# Designing an antibody Fv against a HicB-like antitoxin

Our target is the HicB-like antitoxin of toxin-antitoxin system domain-containing protein.

Target sequence: MEFTAVYIEVPEGFIAFVEELPGVNTQGETLQEARENLQEATAMVLEANRELAEQSLAGKTVVKEQFVPVP

Starting Fv, each chain numbered sequentially: VH: QVQLQQSGAEVKKPGSSVKVSCKASGGSFLLLQISWVRQAPGQGLEWMGGINPFFDTANYAQKFQGRVTITADESTSTAYMELSSLRSEDTAVYYCAQIKSNHYYFDYWGKGTLVTVSS VL: SYVLTQPPSASGTPGQRVAISCSGSNSNIGRYIVHWYQQLPGAAPKLLIYSNNKRASGVPDRFSGSNSGTSASLAISRLQSEDEADYYCAAADVLKYTWVFGGGTKVTVL

Folding the sequences together gives this model.
């Protein structure tokens, strides 16, 4: 699965967000800064979701596998 | 470097409302996300809510839902926090702070606004 | 709602190490991003440690943070008189975009 980053130019820089991840947004004074900040924010949200799911799995016997969804 | 200038101290009666301002300078207002944190005398910090001025979206701590309204005015680079139905336990210093959204912390802080609620 | 508990006070003499714990109302503080703030008397809070263990710009290396998954901790090594302040842990819920502060710890330098 690939995410879509959106960068909106404003007079002072860029607003950045990920279309597929509601609530992930950030900003930067340059496009490069906005990219880097968005990478960091996205990683934190994905890790938080993973931790929440892992909490629900405590004490269960599970099978895990890598999954790459087809568009 | 971002600076946050807050409005002056206020004395209010129970049941009234207060609106505290937070003017941003030294940075780009649409690039800021602003949070509000209060501190009662001798007590700890309490997060109240925040706003993203570009999307004009606010969110609130559950405790304050229904009593607090957070707004932003792009033309003056100013965020506002309005707290209604004031009680004596709302006596506190009210801070605004810039949210560093890629790290989820409060970066630049205003100096605080003392709101005193007394009859 | 999530509650963070800190000891109300801690003390040490100059040169000692002081540690401050921060524990959540459940055993899973590790799912949150933990930050630490310093508040000097009469001042606004200041970011000290972010993302569990990273020092904010200009913060001396004698300040360190950790998050074991069940407890977070701030340590001050080589304690100095200027470290006398209130210290707050904060948990960021990155999914809800909300924050909770601990009750604060007053550090006294004896």
């Amino acid at each position: 699965m690939e995410f879509t980053a959106v960068y909106i130019e404003v007079p002072e820089g860029f607003i950045a967000f990920v279309e597929e991840l509601p609530g992930v947004n950030t900003q930067g004074e340059t496009l490069q800064e906005a990219r880097e900040n968005l990478q960091e924010a996205t990683a934190m949200v994905l890790e938080a979701n993973r931790e929440l799911a892992e909490q629900s799995l405590a004490g269960k016997t599970v099978v895990k596998e890598q999954f790459v969804p087809v568009p | 470097q971002v600076q946050l200038q807050q409005s002056g101290a206020e004395v209010k009666k129970p049941g009234s409302s207060v609106k505290v301002s937070c003017k941003a300078s030294g940075g780009s207002f649409l690039l800021l996300q602003i949070s509000w944190v209060r501190q009662a005398p001798g007590q700890g910090l309490e997060w109240m809510g925040g706003i993203n001025p570009f999307f004009d979206t606010a969110n609130y701590a559950q405790k304050f839902q229904g009593r607090v309204t957070i707004t932003a005015d792009e033309s003056t680079s100013t965020a506002y926090m309005e707290l209604s139905s004031l009680r004596s336990e709302d006596t506190a210093v009210y801070y605004c702070a810039q949210i560093k959204s890629n790290h989820y912390y409060f970066d630049y802080w205003g100096k605080g606004t003392l709101v005193t609620v007394s009859s | 709602s999530y509650v963070l508990t800190q000891p109300p006070s801690a003390s040490g003499t100059p040169g000692q190490r002081v540690a401050i714990s921060c524990s959540g109302s459940n055993s899973n503080i590790g799912r949150y991003i933990v930050h630490w703030y310093q508040q000097l008397p009469g001042a606004a809070p200041k970011l000290l440690i972010y993302s569990n263990n990273k020092r904010a710009s200009g913060v001396p290396d004698r300040f360190s943070g950790s998050n074991s998954g069940t407890s977070a901790s701030l340590a001050i090594s080589r304690l100095q008189s200027e470290d006398e302040a209130d210290y707050y842990c904060a948990a960021a819920d990155v999914l809800k975009y909300t924050w909770v502060f601990g009750g604060g710890t007053k550090v006294t330098v004896l």

The structures and binding effects here are all computed, not measured, and may be mistaken.

## The hydrophobic contacts and their polar neighbours

We begin with VH L30->H, VL S51->P and VL V94->F, and the prediction is a large loss of affinity. In the starting design, our baseline, VL V94 rests against target V45 and A48, while the other two residues only graze the target. Phenylalanine may be too bulky for that helix surface, but the variant cannot be placed reliably, and no single substitution can be blamed.

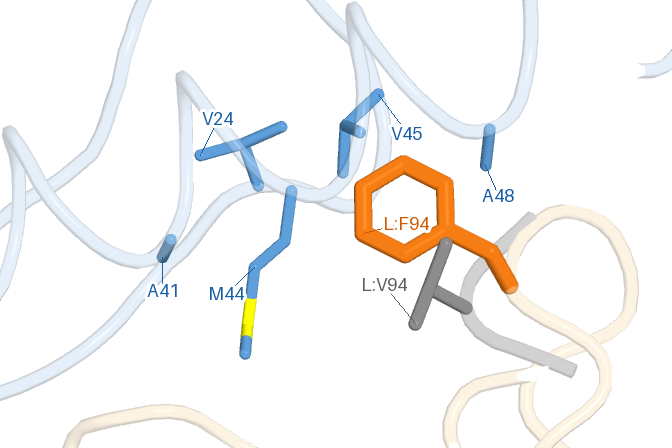
VL V94->F laid onto the baseline pose near target M44, V45 and A48, with the old side chain gray, the new one orange and target residues blue. Throughout, dashed lines are the polar contacts of just the one model drawn; the description keeps to bonds found in a majority of the models.

The VH F54->K variant is predicted to bind less avidly than the baseline. The phenylalanine covers I8, V10 and I15 on the target's strands. The new pose is uncertain, but a charged lysine is presumably a poor partner for this greasy patch.

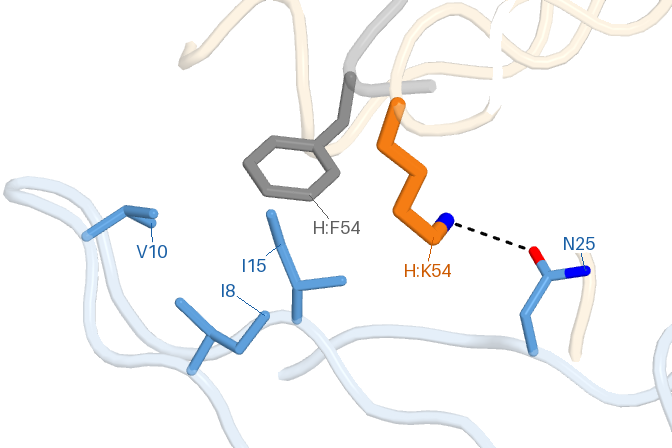
VH F54->K beside target I8, V10 and I15.

Combining VH L31->D, VH N102->D and VL V94->I leaves the Fv a much weaker predicted binder. In the baseline, VH L31 touches target E12, Q27 and E29, and VH N102 hydrogen-bonds to target N37 and E40. Both aspartates would therefore face glutamates. Repulsion is plausible, though we have no dependable pose to check.

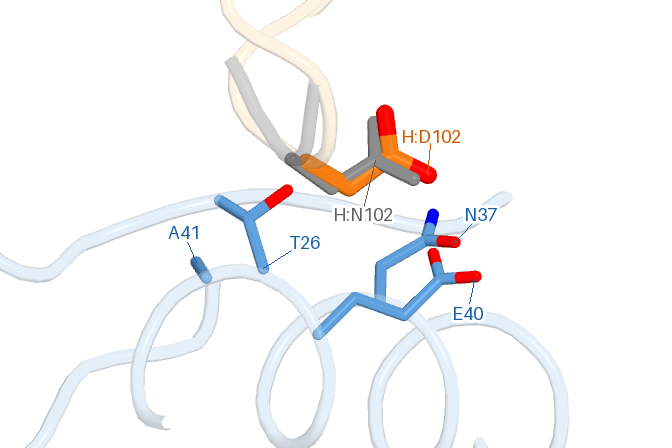
VH N102->D laid onto the baseline pose near target N37 and E40.

With VH F54->L, F55->Y and S101->G, computed affinity decreases. VH F55 normally lies against target I15, F17 and N25, and VH S101 hydrogen-bonds to target T26 and Q27. The variant alters both aromatic residues and removes the serine hydroxyl. Its placement is unresolved, and any of these changes could matter.

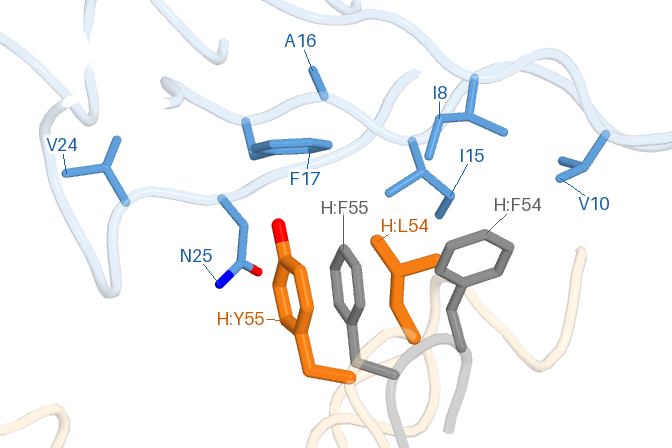
VH F54->L and F55->Y laid onto the baseline pose near target I8, V10, I15 and F17.

For VH F54->T, F55->Y and N102->T, the prediction is a steep loss. There is no trustworthy new pose, but threonine probably covers less of the strand patch than phenylalanine, and may not reach the asparagine's partners on the target helix.

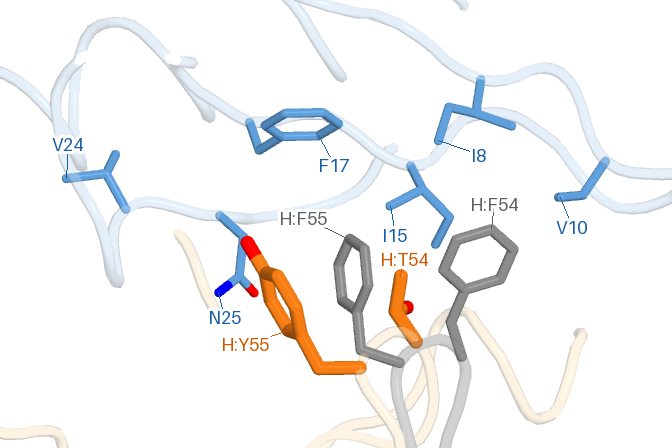
VH F54->T and F55->Y laid onto the baseline pose near target I8, I15 and F17.

The VH Y104->S variant is expected to bind less avidly than the baseline. The tyrosine leans on target M44, in the helix. Although the new geometry is unclear, this lone substitution suggests that the methionine needs a larger partner than serine.

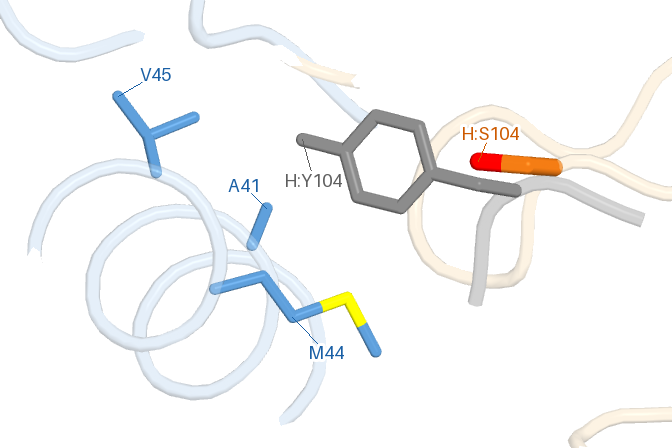
VH Y104->S beside target A41, M44 and V45.

Together, VH L30->A, VH F54->L and VL V94->G leave a weaker predicted binder. Each trims a nonpolar side chain, the first two facing the target's strands and the third its helix. Less buried surface is a reasonable guess, though the variant settles into no convincing pose.

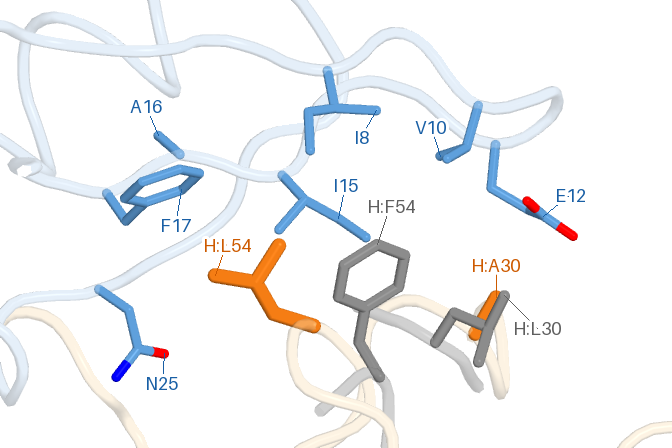
VH L30->A and F54->L beside target I8, V10 and I15.

With VH L31->R, N52->W and N102->L, modelled affinity falls. VH N52 ordinarily hydrogen-bonds to target N25, where tryptophan may crowd the interface, and a leucine side chain cannot reproduce the hydrogen bonds of VH N102. Without a reliable pose, we cannot tell whether the arginine finds a nearby glutamate.

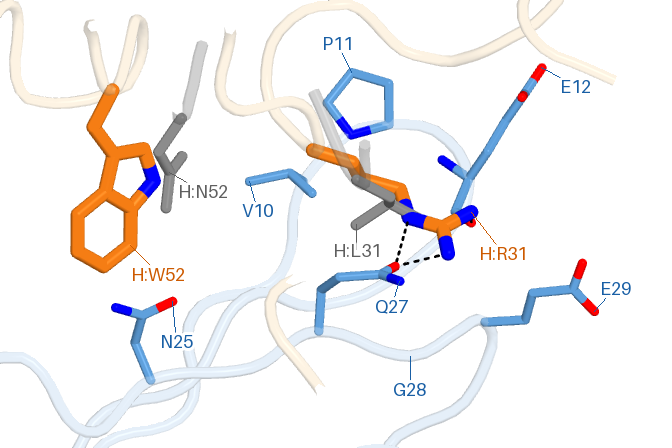
VH L31->R and N52->W beside target E12, N25, Q27 and E29.

## CDR-H1 and the target's acidic loops

For VH L31->I alone, the prediction is parity. The isoleucine keeps the contact with target Q27 but not those with E12 and E29, and VH S101 loses its hydrogen bond to target Q27. These differences seem tolerable, but the starting design remains our baseline.

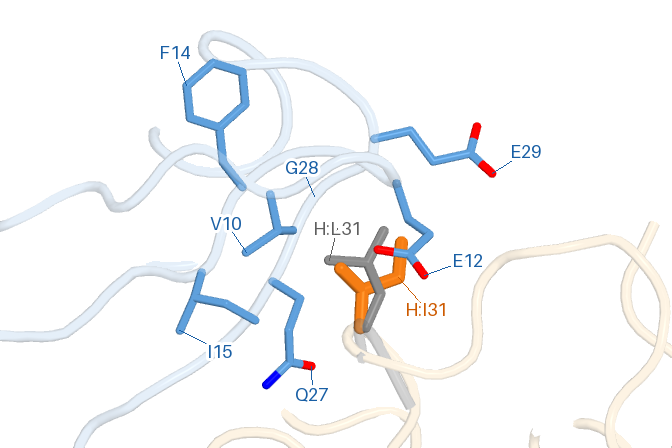
VH L31->I beside target E12, Q27 and E29.

The VH G27->R variant is predicted to bind more avidly than the baseline. Glycine makes no lasting contact, whereas arginine forms a salt bridge with target E29. Next door, VH S28 gains a hydrogen bond to the backbone of target P11, while VH L31 lets go of target E12. A long, positive side chain appears to suit this acidic edge, and we carry it forward.

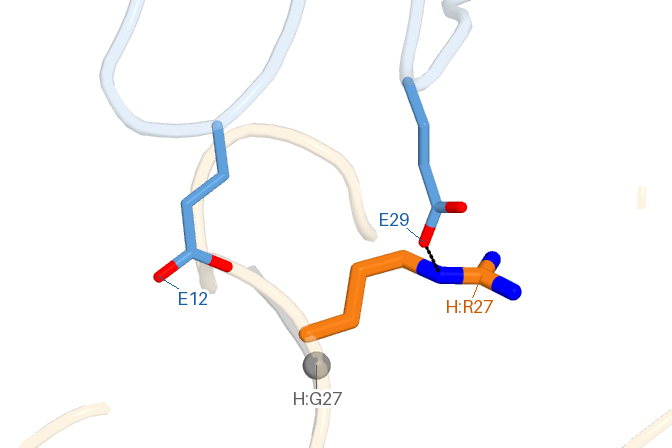
VH G27->R beside target E12 and E29.

## CDR-H3, VL and the target helix

Making VH N52->H, VH Y104->N and VL V94->L leaves a weaker predicted binder. The histidine preserves the hydrogen bond to target N25. However, VH N104 only brushes target M44, and VL L94 keeps target M44 while giving up V45 and A48. Hydrogen bonds from VH Q33, S101 and N102 to target N25, T26 and N37, respectively, also disappear. Extra packing by VH S28, L31 and F55 apparently cannot compensate.

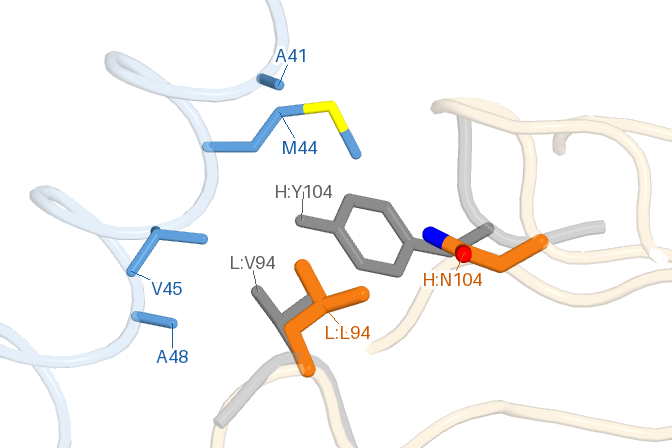
VH Y104->N and VL V94->L beside target M44, V45 and A48.

With VH I99->L, VH Y104->F and VL R31->P, computed affinity increases. VL P31 sits against target E51 as well as Q55, which the arginine already touches. VH F104 holds on to target M44, so the tyrosine hydroxyl looks dispensable, and VH position 99 has no steady contact before or after. Elsewhere, VH F55 picks up target F17, VH H103 loses its hydrogen bond to target E40, and VL V94 leaves target A48. We cannot divide the credit, and all three substitutions enter the baseline.

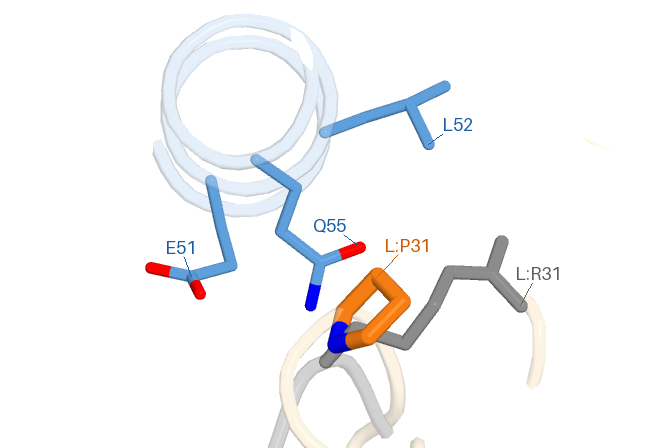
VL R31->P beside target E51, L52 and Q55.

## The edges and centre of the interface

For VH L31->M, VL P31->A and VL I33->T, the prediction is a loss of affinity. The methionine spreads further across the target's surface, adding E12, G28 and E29, but the salt bridge from VH R27 to target E29 goes. VL A31 scarcely reaches target E51 and Q55, and VL N28 loses its hydrogen bond to that glutamine. VL T33 retains target M44. Wider contact at one position seems not to repay the losses around it.

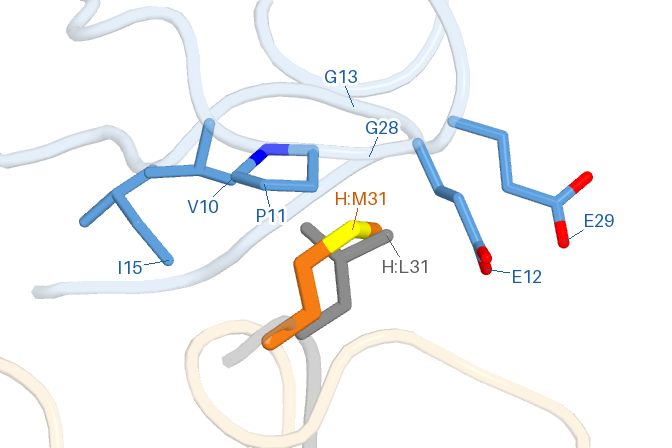
VH L31->M beside target V10, E12, G13, G28 and E29.

The VH L30->Y variant is expected to bind about as well as the baseline. Leucine only skims target V10 and I15, whereas tyrosine settles against target V10. The closer contact brings no clear advantage, so the baseline stays.

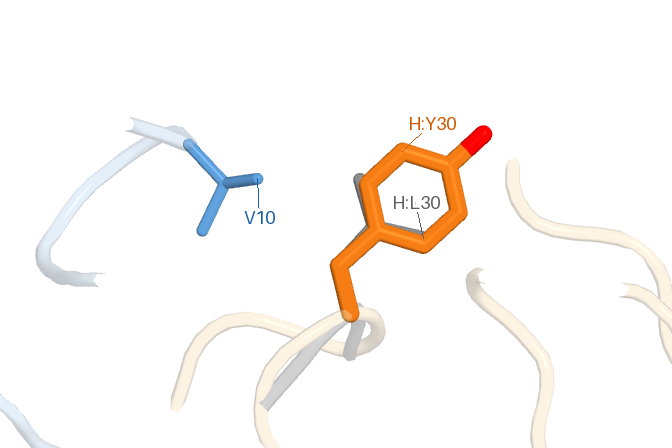
VH L30->Y beside target V10.

The set VH R27->G, VH H103->P and VL V94->I leaves a far weaker predicted binder. Reverting the arginine removes the salt-bridge partner of target E29, which probably explains part of this. VH H103 makes only glancing contact with target E40 and M44, but proline could distort CDR-H3. The pose is too uncertain to confirm either idea.

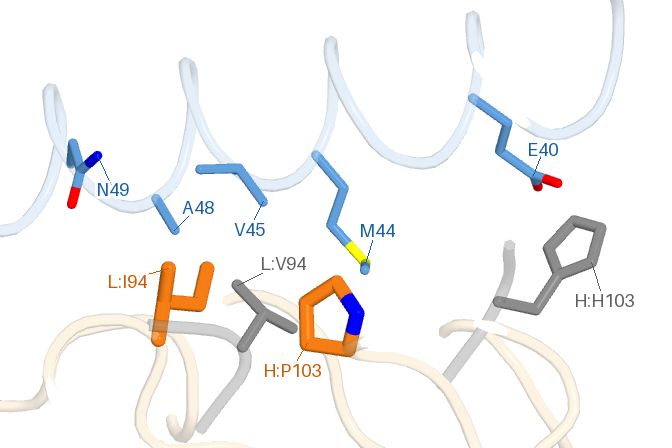
VH H103->P and VL V94->I beside target E40, M44, V45 and A48.

With VH L30->Y, VH N52->D and VL I33->V, predicted affinity rises, and all three join the baseline. The tyrosine again meets target V10, and the valine keeps target M44. VH D52 gives up the hydrogen bond to target N25, VH Q33 shifts its own bond to that residue's backbone, and VH S28 loses a backbone hydrogen bond with target E12. Since the tyrosine alone is neutral, the gain probably involves the other substitutions or the combination, but the contacts do not explain it.

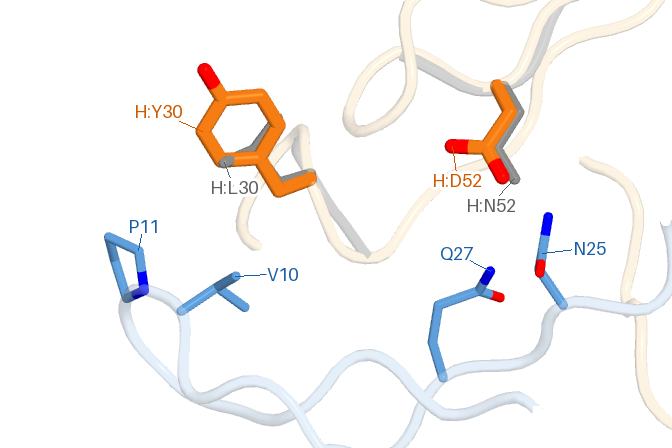
VH L30->Y and N52->D beside target V10, N25 and Q27.

For VH F104->L, VL S51->R and VL V94->I, the prediction is a large loss. The arginine makes a salt bridge with target E40, the isoleucine reaches target M44 and A48 as well as V45, and VH S28 regains its backbone bond. Yet VH L104 keeps target M44 without the ring's contact to A41. VH Q33 and S101 also lose their hydrogen bonds to the backbone of target N25, and the serine loses target T26. Disturbing this central network may outweigh the additions.

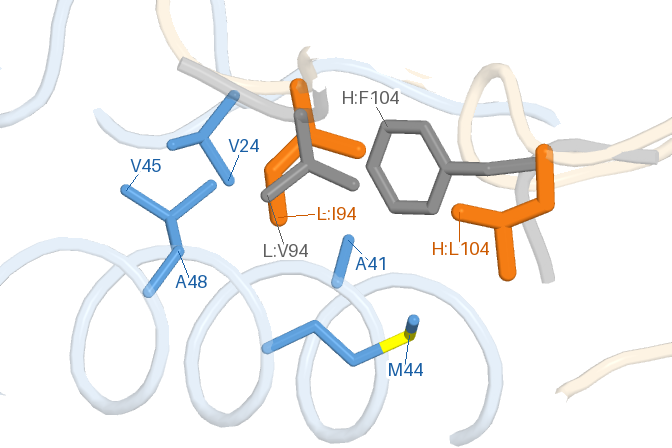
VH F104->L and VL V94->I beside target A41, M44, V45 and A48.

## The whole interface

The best design carries VH G27->R, L30->Y, N52->D, I99->L and Y104->F, with VL R31->P and I33->V. It is predicted to bind far better than the start, with moderate confidence in the modelled interface.

Final sequence: VH: QVQLQQSGAEVKKPGSSVKVSCKASGRSFYLLQISWVRQAPGQGLEWMGGIDPFFDTANYAQKFQGRVTITADESTSTAYMELSSLRSEDTAVYYCAQLKSNHFYFDYWGKGTLVTVSS VL: SYVLTQPPSASGTPGQRVAISCSGSNSNIGPYVVHWYQQLPGAAPKLLIYSNNKRASGVPDRFSGSNSGTSASLAISRLQSEDEADYYCAAADVLKYTWVFGGGTKVTVL

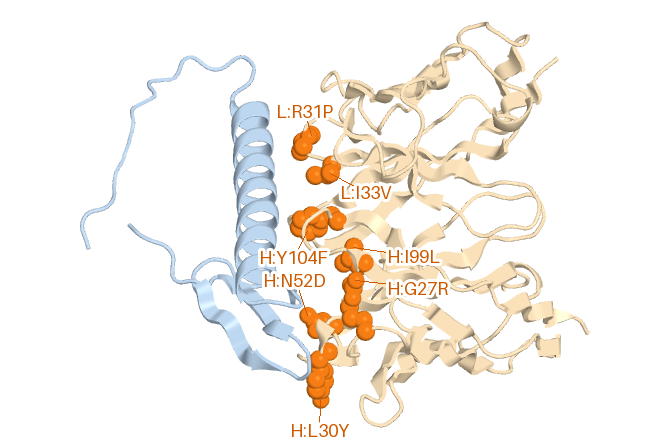
The final complex, with the target pale blue, the binder pale orange and side chains that differ from the start as orange spheres.

So what does this target want? The predictions favor aromatic rings on its nonpolar patches: VH F54 and F55 over target I8, V10, I15 and F17, and phenylalanine or tyrosine at VH 104 against target M44. Between these, they favor keeping the polar VH Q33, S101 and N102, which bond to target N25 through Q27, N37 and E40. At the acidic edge, they favor arginine at VH 27 facing target E29. Along the helix, the favored design uses the nonpolar VL P31, V33, V94 and L95, though none is tested alone.

The predictions argue against lysine at VH 54 and serine at VH 104. More tentatively, because the evidence comes from grouped substitutions, they discourage aspartates facing the target's glutamates, replacing VL V94, and gaining new contacts at the cost of the central hydrogen bonds.